Mutating a nanobody against a Rho termination factor domain protein

The target is a Rho termination factor N-terminal domain-containing protein from a marine sediment metagenome.

Target sequence: MELKATNREILDLGEGIGEFLEIEDLDVFFSWRLSSIAVVAEPKLKAFNETKRKLDAGYSEDNKDSKGKVVGQKVPPDKVNEWLEKTEVLLEAGVTFDNIGSIKLSELRKMSEEEGIPLSGKIIHLIRVVVVEDVDPVGGKEKKKPEEEKSRSARRTKAKEEKEE

Starting nanobody, numbered sequentially along the chain: QVQLAETGGGLVQPGGARTLSCAASESLLWFILAGWYRQAPGKPRELVAEITQFGFKDYGDSLKGRFTISRDNAANTVNLQMNNLAPEDTALYYCNADNLYSPGGLQYWGQGTQVTVSS

Predicted structure:
């Protein structure tokens, strides 16, 4: 599907897919679809991480312990508000995908209710940007006309899995 | 503020295996990158492996295939599996993490754990 999202939503997606793929006994073809979504999202997530590193470098100073040893980096107190503002701008910036896979809400419900997969509300929220509602909210029935279903409800879902541990 | 504690170092025979673990005092989900560096005597510190909060992994050029990084969000650890160890892998191994949101700590380092591969 075509997708417009924020960096925040894509970060959530990456985290959610990572947690989802840690679930034991997940169906191998579904795992492949998740990994395929992650592969499509990866260049955008990597670009965000690189940009955030550069942003942080512009605001960082050495964080030293009581012995003067550098133990990390921090933002000076007088720059914190500016750093937070620029971080928020970066998180809310738009990201566009021409073709990314999606996950049907009915699939997630089946996994939880019928297959005993321990899906948390957190995982579902994190991946929300690729979740598609495929049921009528009232009565739980799919709204269906032959022509409408063929032309409007058909979605290309492409899953190509590349798993990393 | 955030503390990184490395474990799993020690003496290993050539061809042996070892797992290093880095435990964080706060959730590693707040870190955009976490990973392992090493420094052998007389050499600069070098990247061994890193993993993003999204699970994407990078390795030092000579280490891919022998070393595997992983992230355990439930245990709040970043782990390094090292296989087929050689004397050249002898070094002080450091955990490192980059923060997304905390201005008081953009980047953190552990104290290091020594891995020594005997000849």
């Amino acid at each position: 599907m075509e997708l417009k999202a924020t960096n925040r939503e894509i970060l959530d997606l990456g985290e959610g897919i990572g947690e989802f793929l840690e679930i034991e006994d997940l169906d191998v073809f579904f795992s492949w679809r998740l990994s395929s979504i992650a592969v499509v999202a990866e260049p955008k997530l990597k670009a965000f991480n690189e940009t955030k590193r550069k942003l942080d470098a512009g605001y960082s100073e050495d964080n030293k312990d009581s012995k003067g040893k550098v133990v990390g980096q921090k933002v000076p107190p007088d720059k914190v508000n500016e750093w937070l503002e620029k971080t928020e701008v970066l998180l809310e910036a738009g990201v566009t995908f021409d073709n990314i896979g999606s996950i049907k809400l009915s699939e997630l419900r089946k996994m939880s209710e019928e297959e005993g997969i321990p899906l948390s509300g957190k995982i579902i929220h994190l991946i929300r940007v690729v979740v598609v509602e495929d049921v009528d909210p009232v009565g739980g029935k799919e709204k269906k006309k032959p022509e409408e279903e063929k032309s409007r409800s058909a979605r290309r879902t492409k899953a190509k899995e590349e798993k990393e541990e | 503020q955030v503390q990184l504690a490395e474990t799993g170092g020690g003496l290993v025979q050539p061809g042996g295996a070892r797992t290093l673990s880095c435990a964080a005092s706060e959730s590693l989900l707040w870190f955009i990158l976490a990973g392992w560096y090493r420094q052998a005597p007389g050499k600069p510190r070098e990247l061994v492996a890193e993993i993003t909060q999204f699970g994407f992994k990078d390795y030092g050029d000579s280490l891919k295939g022998r070393f595997t990084i992983s992230r355990d969000n439930a245990a709040n650890t970043v782990n390094l599996q090292m296989n087929n160890l050689a004397p050249e892998d002898t070094a002080l191994y450091y955990c490192n993490a980059d923060n997304l949101y905390s201005p008081g700590g953009l980047q953190y380092w552990g104290q290091g754990t020594q891995v020594t591969v005997s000849s």

Every structure and binding outcome here is a computational prediction rather than a measurement.

1. Does P103K, in CDR3, make the binder less sticky toward the target? Result: yes, it is predicted to be less sticky, and the starting design remains the running best. The binder's Pro103 rests against target Val75, Val80 and Trp83, with a backbone hydrogen bond to Val75. The mutant cannot be placed reliably, but a flexible, charged lysine plausibly suits this nonpolar patch less than a compact ring.

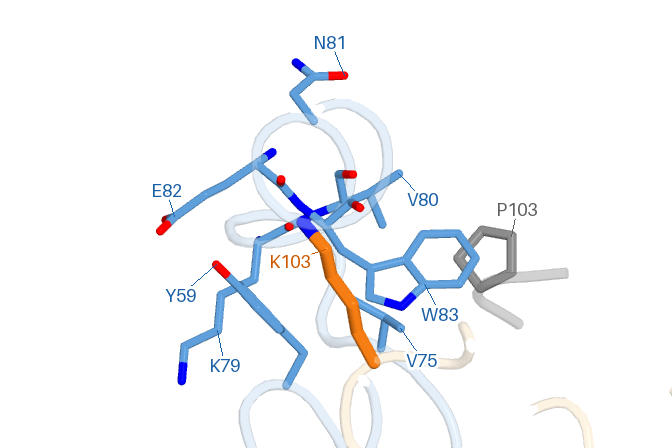
P103K laid onto the earlier pose near target Val75, Val80 and Trp83, with the old side chain gray, the new one orange and target residues blue. Dashes in these pictures mark polar contacts in a single prediction; the discussion ignores those that don't recur across predictions.

2. Do Y101R, P103R and L106P, all in CDR3, improve complementarity with the target? Result: no, predicted binding worsens, and they are dropped. Besides Pro103, they replace Tyr101, which touches target Leu91 and hydrogen-bonds to Arg8, and Leu106, which nestles among target residues including Val75 and Trp83. The mutant's pose is uncertain, and no single mutation can be blamed.

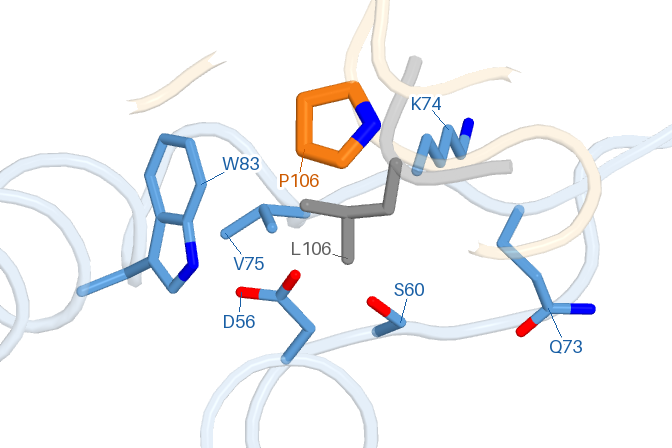
L106P with target Asp56, Ser60, Gln73, Lys74, Val75 and Trp83.

3. Does Q107L, in CDR3, reduce how well the binder holds on? Result: yes, the predicted hold is reduced, so glutamine stays. The binder's Gln107 lies along target Gln73, in a strand, and their backbones hydrogen-bond. Leucine could in principle keep that bond, and without a dependable pose the loss is unexplained.

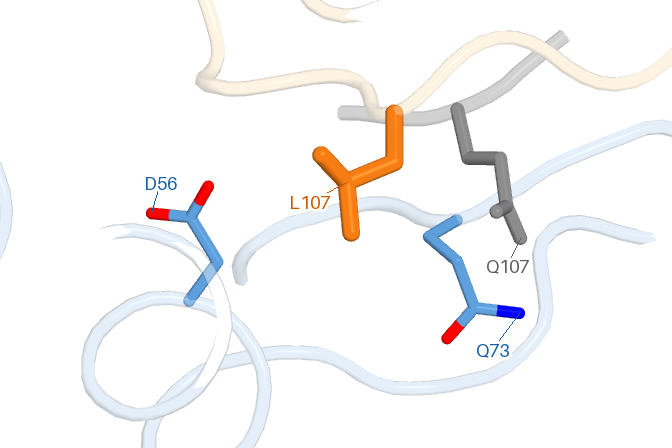
Q107L with target Asp56 and Gln73.

4. Does T52N, in CDR2, raise, lower or preserve binding? Result: it raises predicted binding, and this mutant becomes the running best. The binder's Thr52 only grazes target Asn49, whereas Asn52 hydrogen-bonds to Glu42 and touches Leu45 on the same helix. The amide's extra reach probably helps. Binder Phe54 also gains contact with target Ala41 and Glu42.

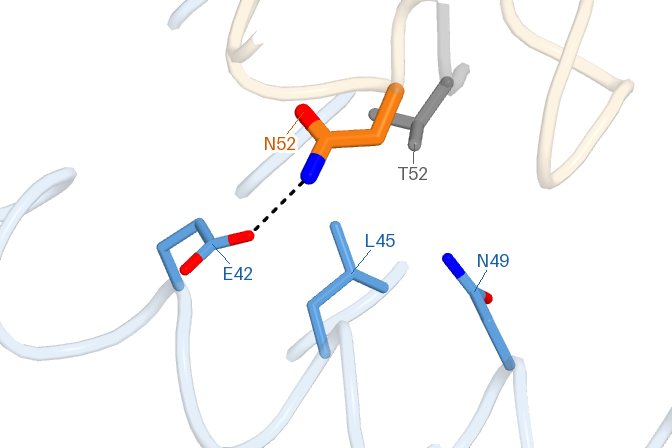
T52N with target Glu42, Leu45 and Asn49.

5. With L100V and G104T in CDR3, does the binder become less sticky? Result: no, it is predicted to be far stickier, and both carry forward. Binder Val100 keeps leucine's contacts with target Leu11 and Phe48 and its backbone hydrogen bond to Lys52, but no longer leans on Lys52 or Leu91. Thr104, like glycine, skims the target, and binder Tyr101 loses its bond to Arg8. These contacts do not explain the gain. Both new residues are beta-branched and might steady the loop, but neither is tested alone.

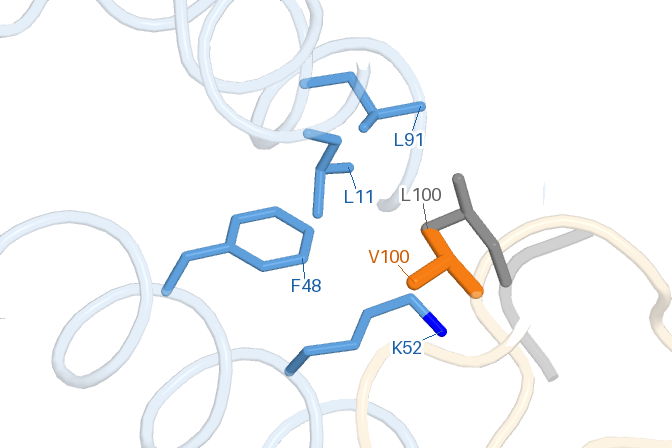
L100V with target Leu11, Phe48, Lys52 and Leu91.

6. Do F54L in CDR2 and Y101R and P103I in CDR3 improve complementarity? Result: no, predicted binding worsens greatly, and none is kept. Binder Leu54 retains much of phenylalanine's site, but exchanges target Leu13 and Ala41 for Ile17. Arg101 leaves target Leu91 for Leu11 and a salt bridge with Asp12. Ile103 loses the Val75 backbone bond and the patch around Trp83. Any of these changes could contribute.

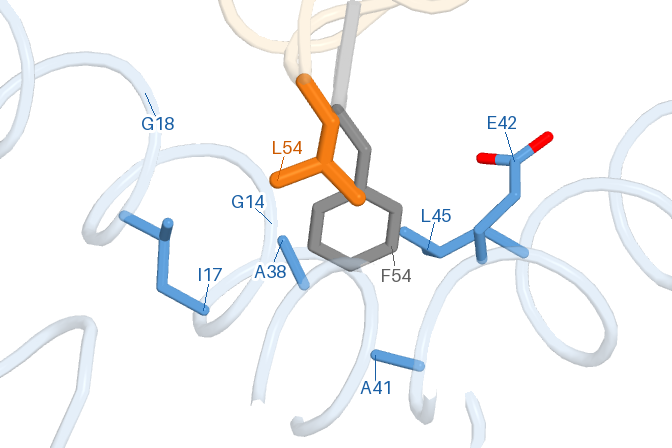
F54L with target Gly14, Ile17, Ala38, Ala41, Glu42 and Leu45.

7. Does Y101R alone reduce the binder's hold? Result: yes, the predicted hold is greatly reduced, so tyrosine stays. Binder Arg101 forms salt bridges with target Asp12 and Glu15 but abandons Leu91, while neighboring Val100 shifts from target Leu11 to Lys52. In this background, the charge pairs apparently fail to repay the lost nonpolar contact, perhaps because water competes for them.

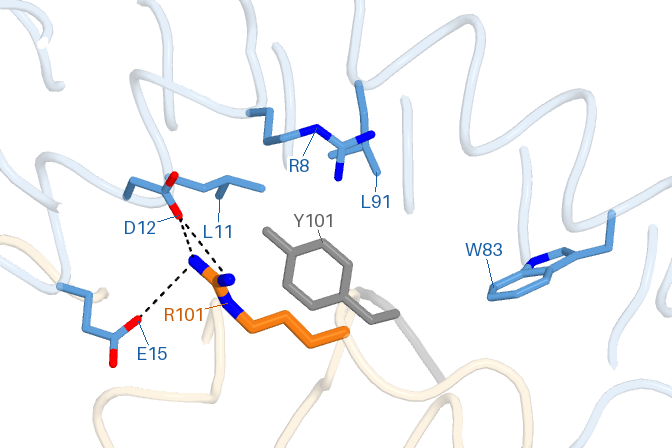
Y101R with target Arg8, Leu11, Asp12, Glu15, Trp83 and Leu91.

8. Do W30N in CDR1 and P103R in CDR3 raise, lower or preserve binding? Result: they lower predicted binding sharply and are discarded. The binder gives up Trp30, which hydrogen-bonds to target Glu15, and the proline ring beside target Trp83. No trustworthy pose emerges to show what replaces those contacts.

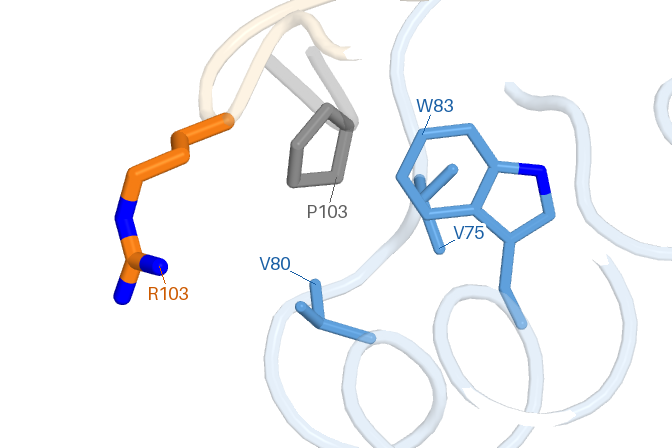
P103R with target Val75, Val80 and Trp83.

9. With Q53L in CDR2 and D98E and G105N in CDR3, does the binder become less sticky? Result: no, it is predicted to be stickier, and all three enter the running best. Binder Leu53 keeps glutamine's contact with target Gly14 and adds Leu11, a natural nonpolar partner. Glu98 preserves aspartate's salt bridge to target Arg53, and its longer chain also lies against that arginine. Asn105, like glycine, stays peripheral. The added packing may explain the gain, though the credit cannot be divided.

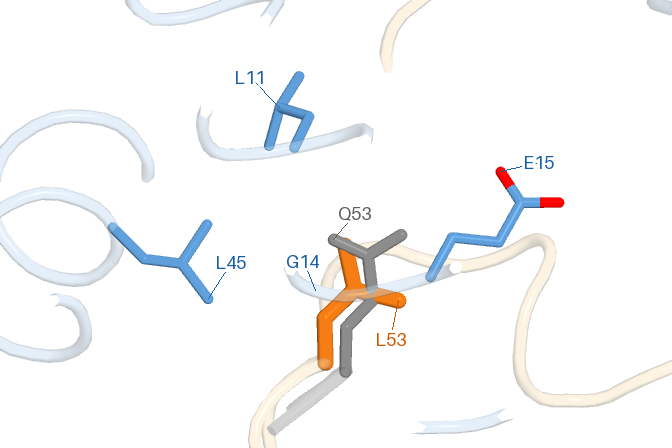
Q53L with target Leu11, Gly14, Glu15 and Leu45.

10. Does P103R alone improve complementarity? Result: no, predicted binding worsens, and proline stays. Binder Arg103 merely brushes target Val80 and Trp83 and loses the backbone bond to Val75. Binder Thr104 takes over that bond, but Val100 loses its own to target Lys52, and Tyr101 leaves Leu91. Proline seems both to fill its patch and to position the surrounding loop.

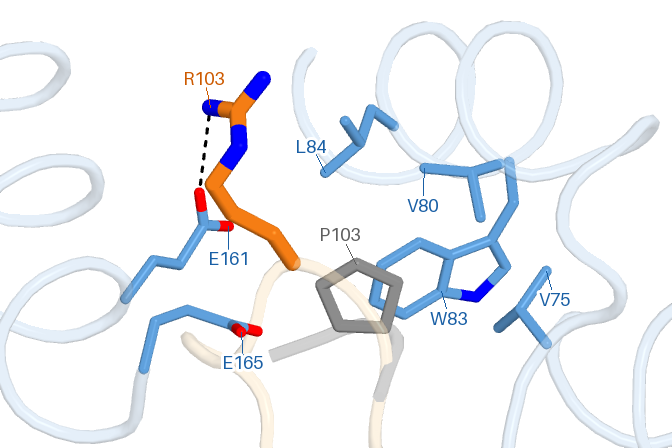
P103R with target Val75, Val80, Trp83, Leu84, Glu161 and Glu165.

11. Do Y101R and L106P together reduce the hold? Result: no, the predicted hold is about the same, and the running best stands. Binder Arg101 trades contacts with target Leu91, Lys160 and Glu164 for a salt bridge with Glu15. Pro106 still touches target Trp83 but loses Ser60, Val75 and the backbone bond to Gln73; proline has no backbone NH to donate. New contacts, including binder Ile32 with target Leu11, may compensate. The cost of Y101R evidently depends on the surrounding sequence.

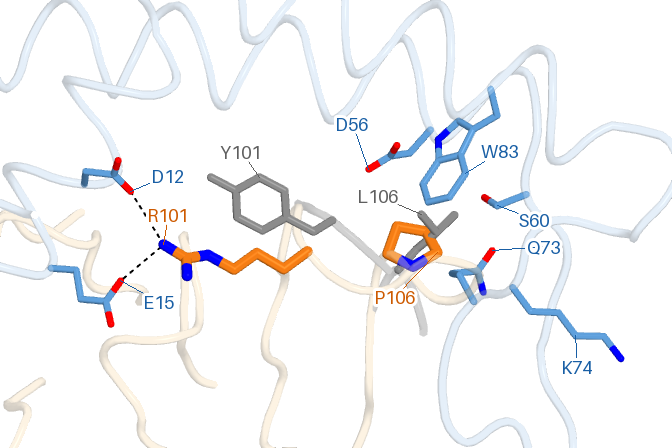
L106P and Y101R with target Asp12, Glu15, Asp56, Gln73 and Trp83.

12. Do N52V and F56I in CDR2 and Y108W in CDR3 raise, lower or preserve binding? Result: they lower predicted binding substantially and are dropped. Binder Val52 cannot make asparagine's hydrogen bond to target Glu42, and it leaves Leu45. Ile56 keeps target Glu42 but loses Ala38 and Val39, while Leu53 slips off Leu11 and Gly14. Trp108, like tyrosine, hardly reaches the target. A loosened CDR2 is the likely cause, though no mutation is isolated.

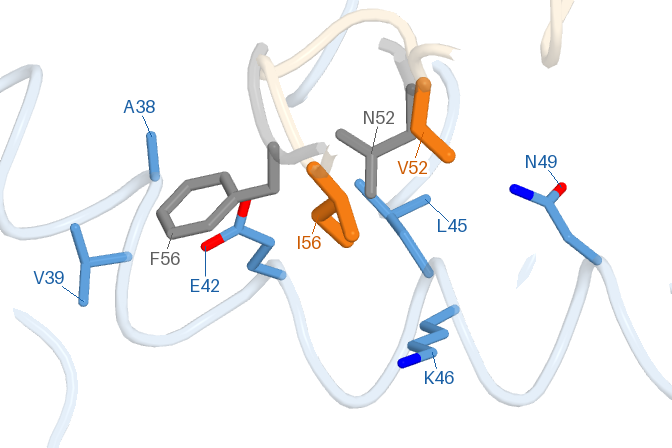
F56I and N52V with target Ala38, Val39, Glu42, Leu45 and Asn49.

13. With P103Y, N105D and Q107Y in CDR3, does the binder become less sticky? Result: yes, it is predicted to be less sticky, and none carries forward. Binder Tyr103 only grazes target Trp83 and loses Val75 and Val80. Asp105 remains peripheral, and Tyr107 keeps glutamine's contacts with target Gln73. Losing proline is the likeliest cause, given the earlier single mutants, but its partners may contribute.

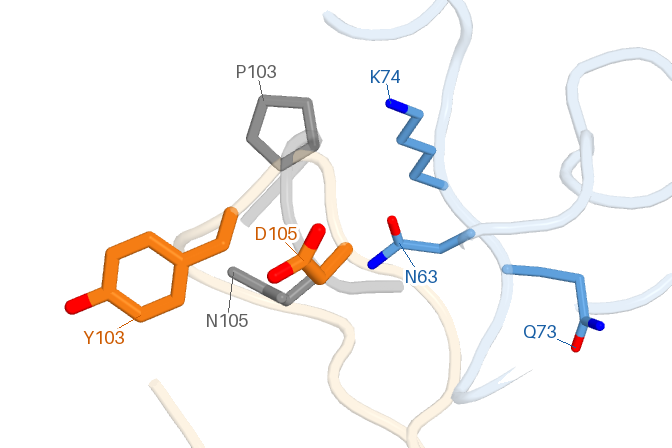
P103Y and N105D near target Asn63, Gln73 and Lys74, with the old binder laid onto the new pose.

14. Does L33A, in CDR1, improve complementarity? Result: yes, predicted binding improves, giving a new running best. Binder Leu33 presses against target Asn49, which alanine scarcely reaches. However, binder Ile32 now meets target Leu11, Leu45 and Phe48. Removing bulk beside a polar residue may let its neighbor settle onto nonpolar ones.

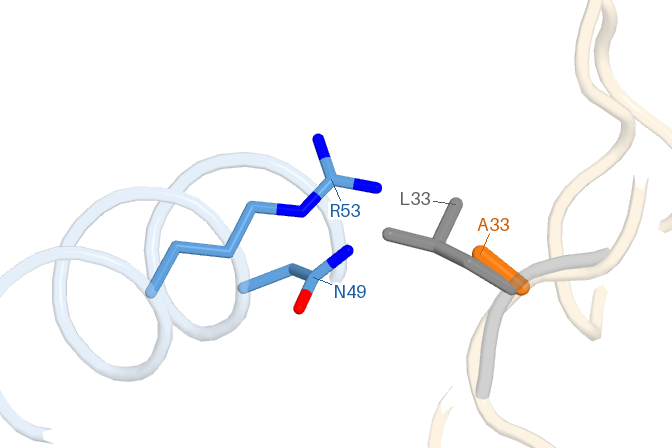
L33A with target Asn49 and Arg53.

15. Does Q107N reduce the hold? Result: no, the predicted hold is essentially unaffected, and glutamine stays. Binder Asn107 still touches target Gln73, with a side-chain hydrogen bond to its backbone replacing the backbone pairing. Binder Asn105 also gains a hydrogen bond to target Asn63. The exchange appears roughly even.

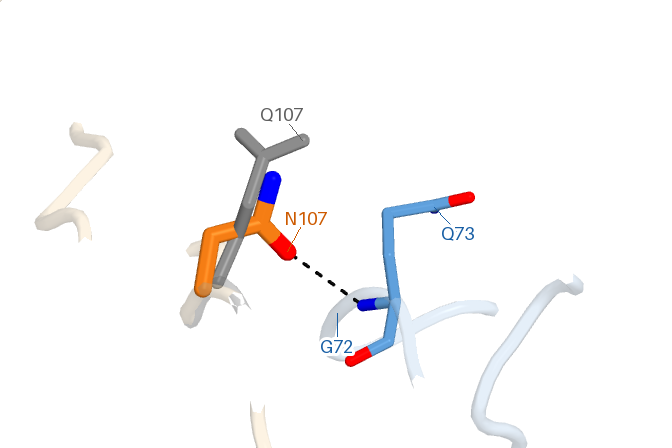
Q107N with target Gly72 and Gln73.

The overall best is mutant 14, carrying L33A, T52N, Q53L, D98E, L100V, G104T and G105N. It has a confidently modelled interface and is predicted to bind far better than the starting design.

Its sequence: QVQLAETGGGLVQPGGARTLSCAASESLLWFIAAGWYRQAPGKPRELVAEINLFGFKDYGDSLKGRFTISRDNAANTVNLQMNNLAPEDTALYYCNAENVYSPTNLQYWGQGTQVTVSS

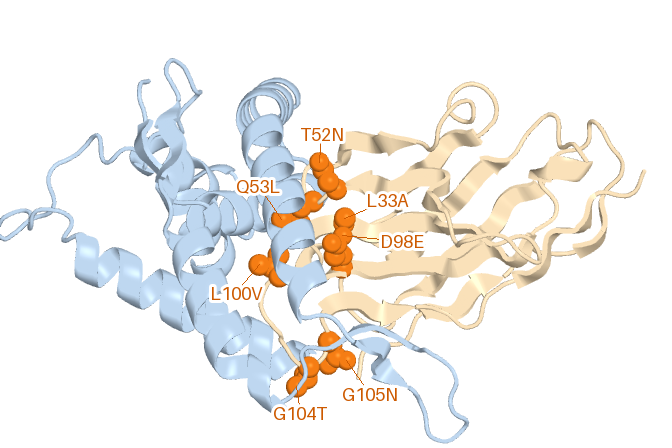
The final complex, with the target pale blue, the binder pale orange and side chains that differ from the start as orange spheres.

The predictions favor nonpolar cover for the target's helical surface around Leu11, Gly14, Leu45 and Phe48, supplied by binder Ile32, Leu53, Phe54 and Val100, with a small residue at 33. They also favor selective polar partners: binder Asn52 for target Glu42, and Glu50 and Glu98 for target Arg53. Binder Phe56 and Tyr101 add aromatic contact with target Val39 and Leu91, respectively.

Around target Val75, Val80 and Trp83, the models favor binder Pro103, with Leu106 alongside. Binder residues 106, 107 and 109 pair their backbones with the target strand at Gln73 and Val71, and either glutamine or asparagine serves at 107. The predictions argue against replacing Pro103, placing leucine at 107, changing Asn52 and Phe56 together to beta-branched residues, or expecting arginine's salt bridges at 101 to improve on tyrosine.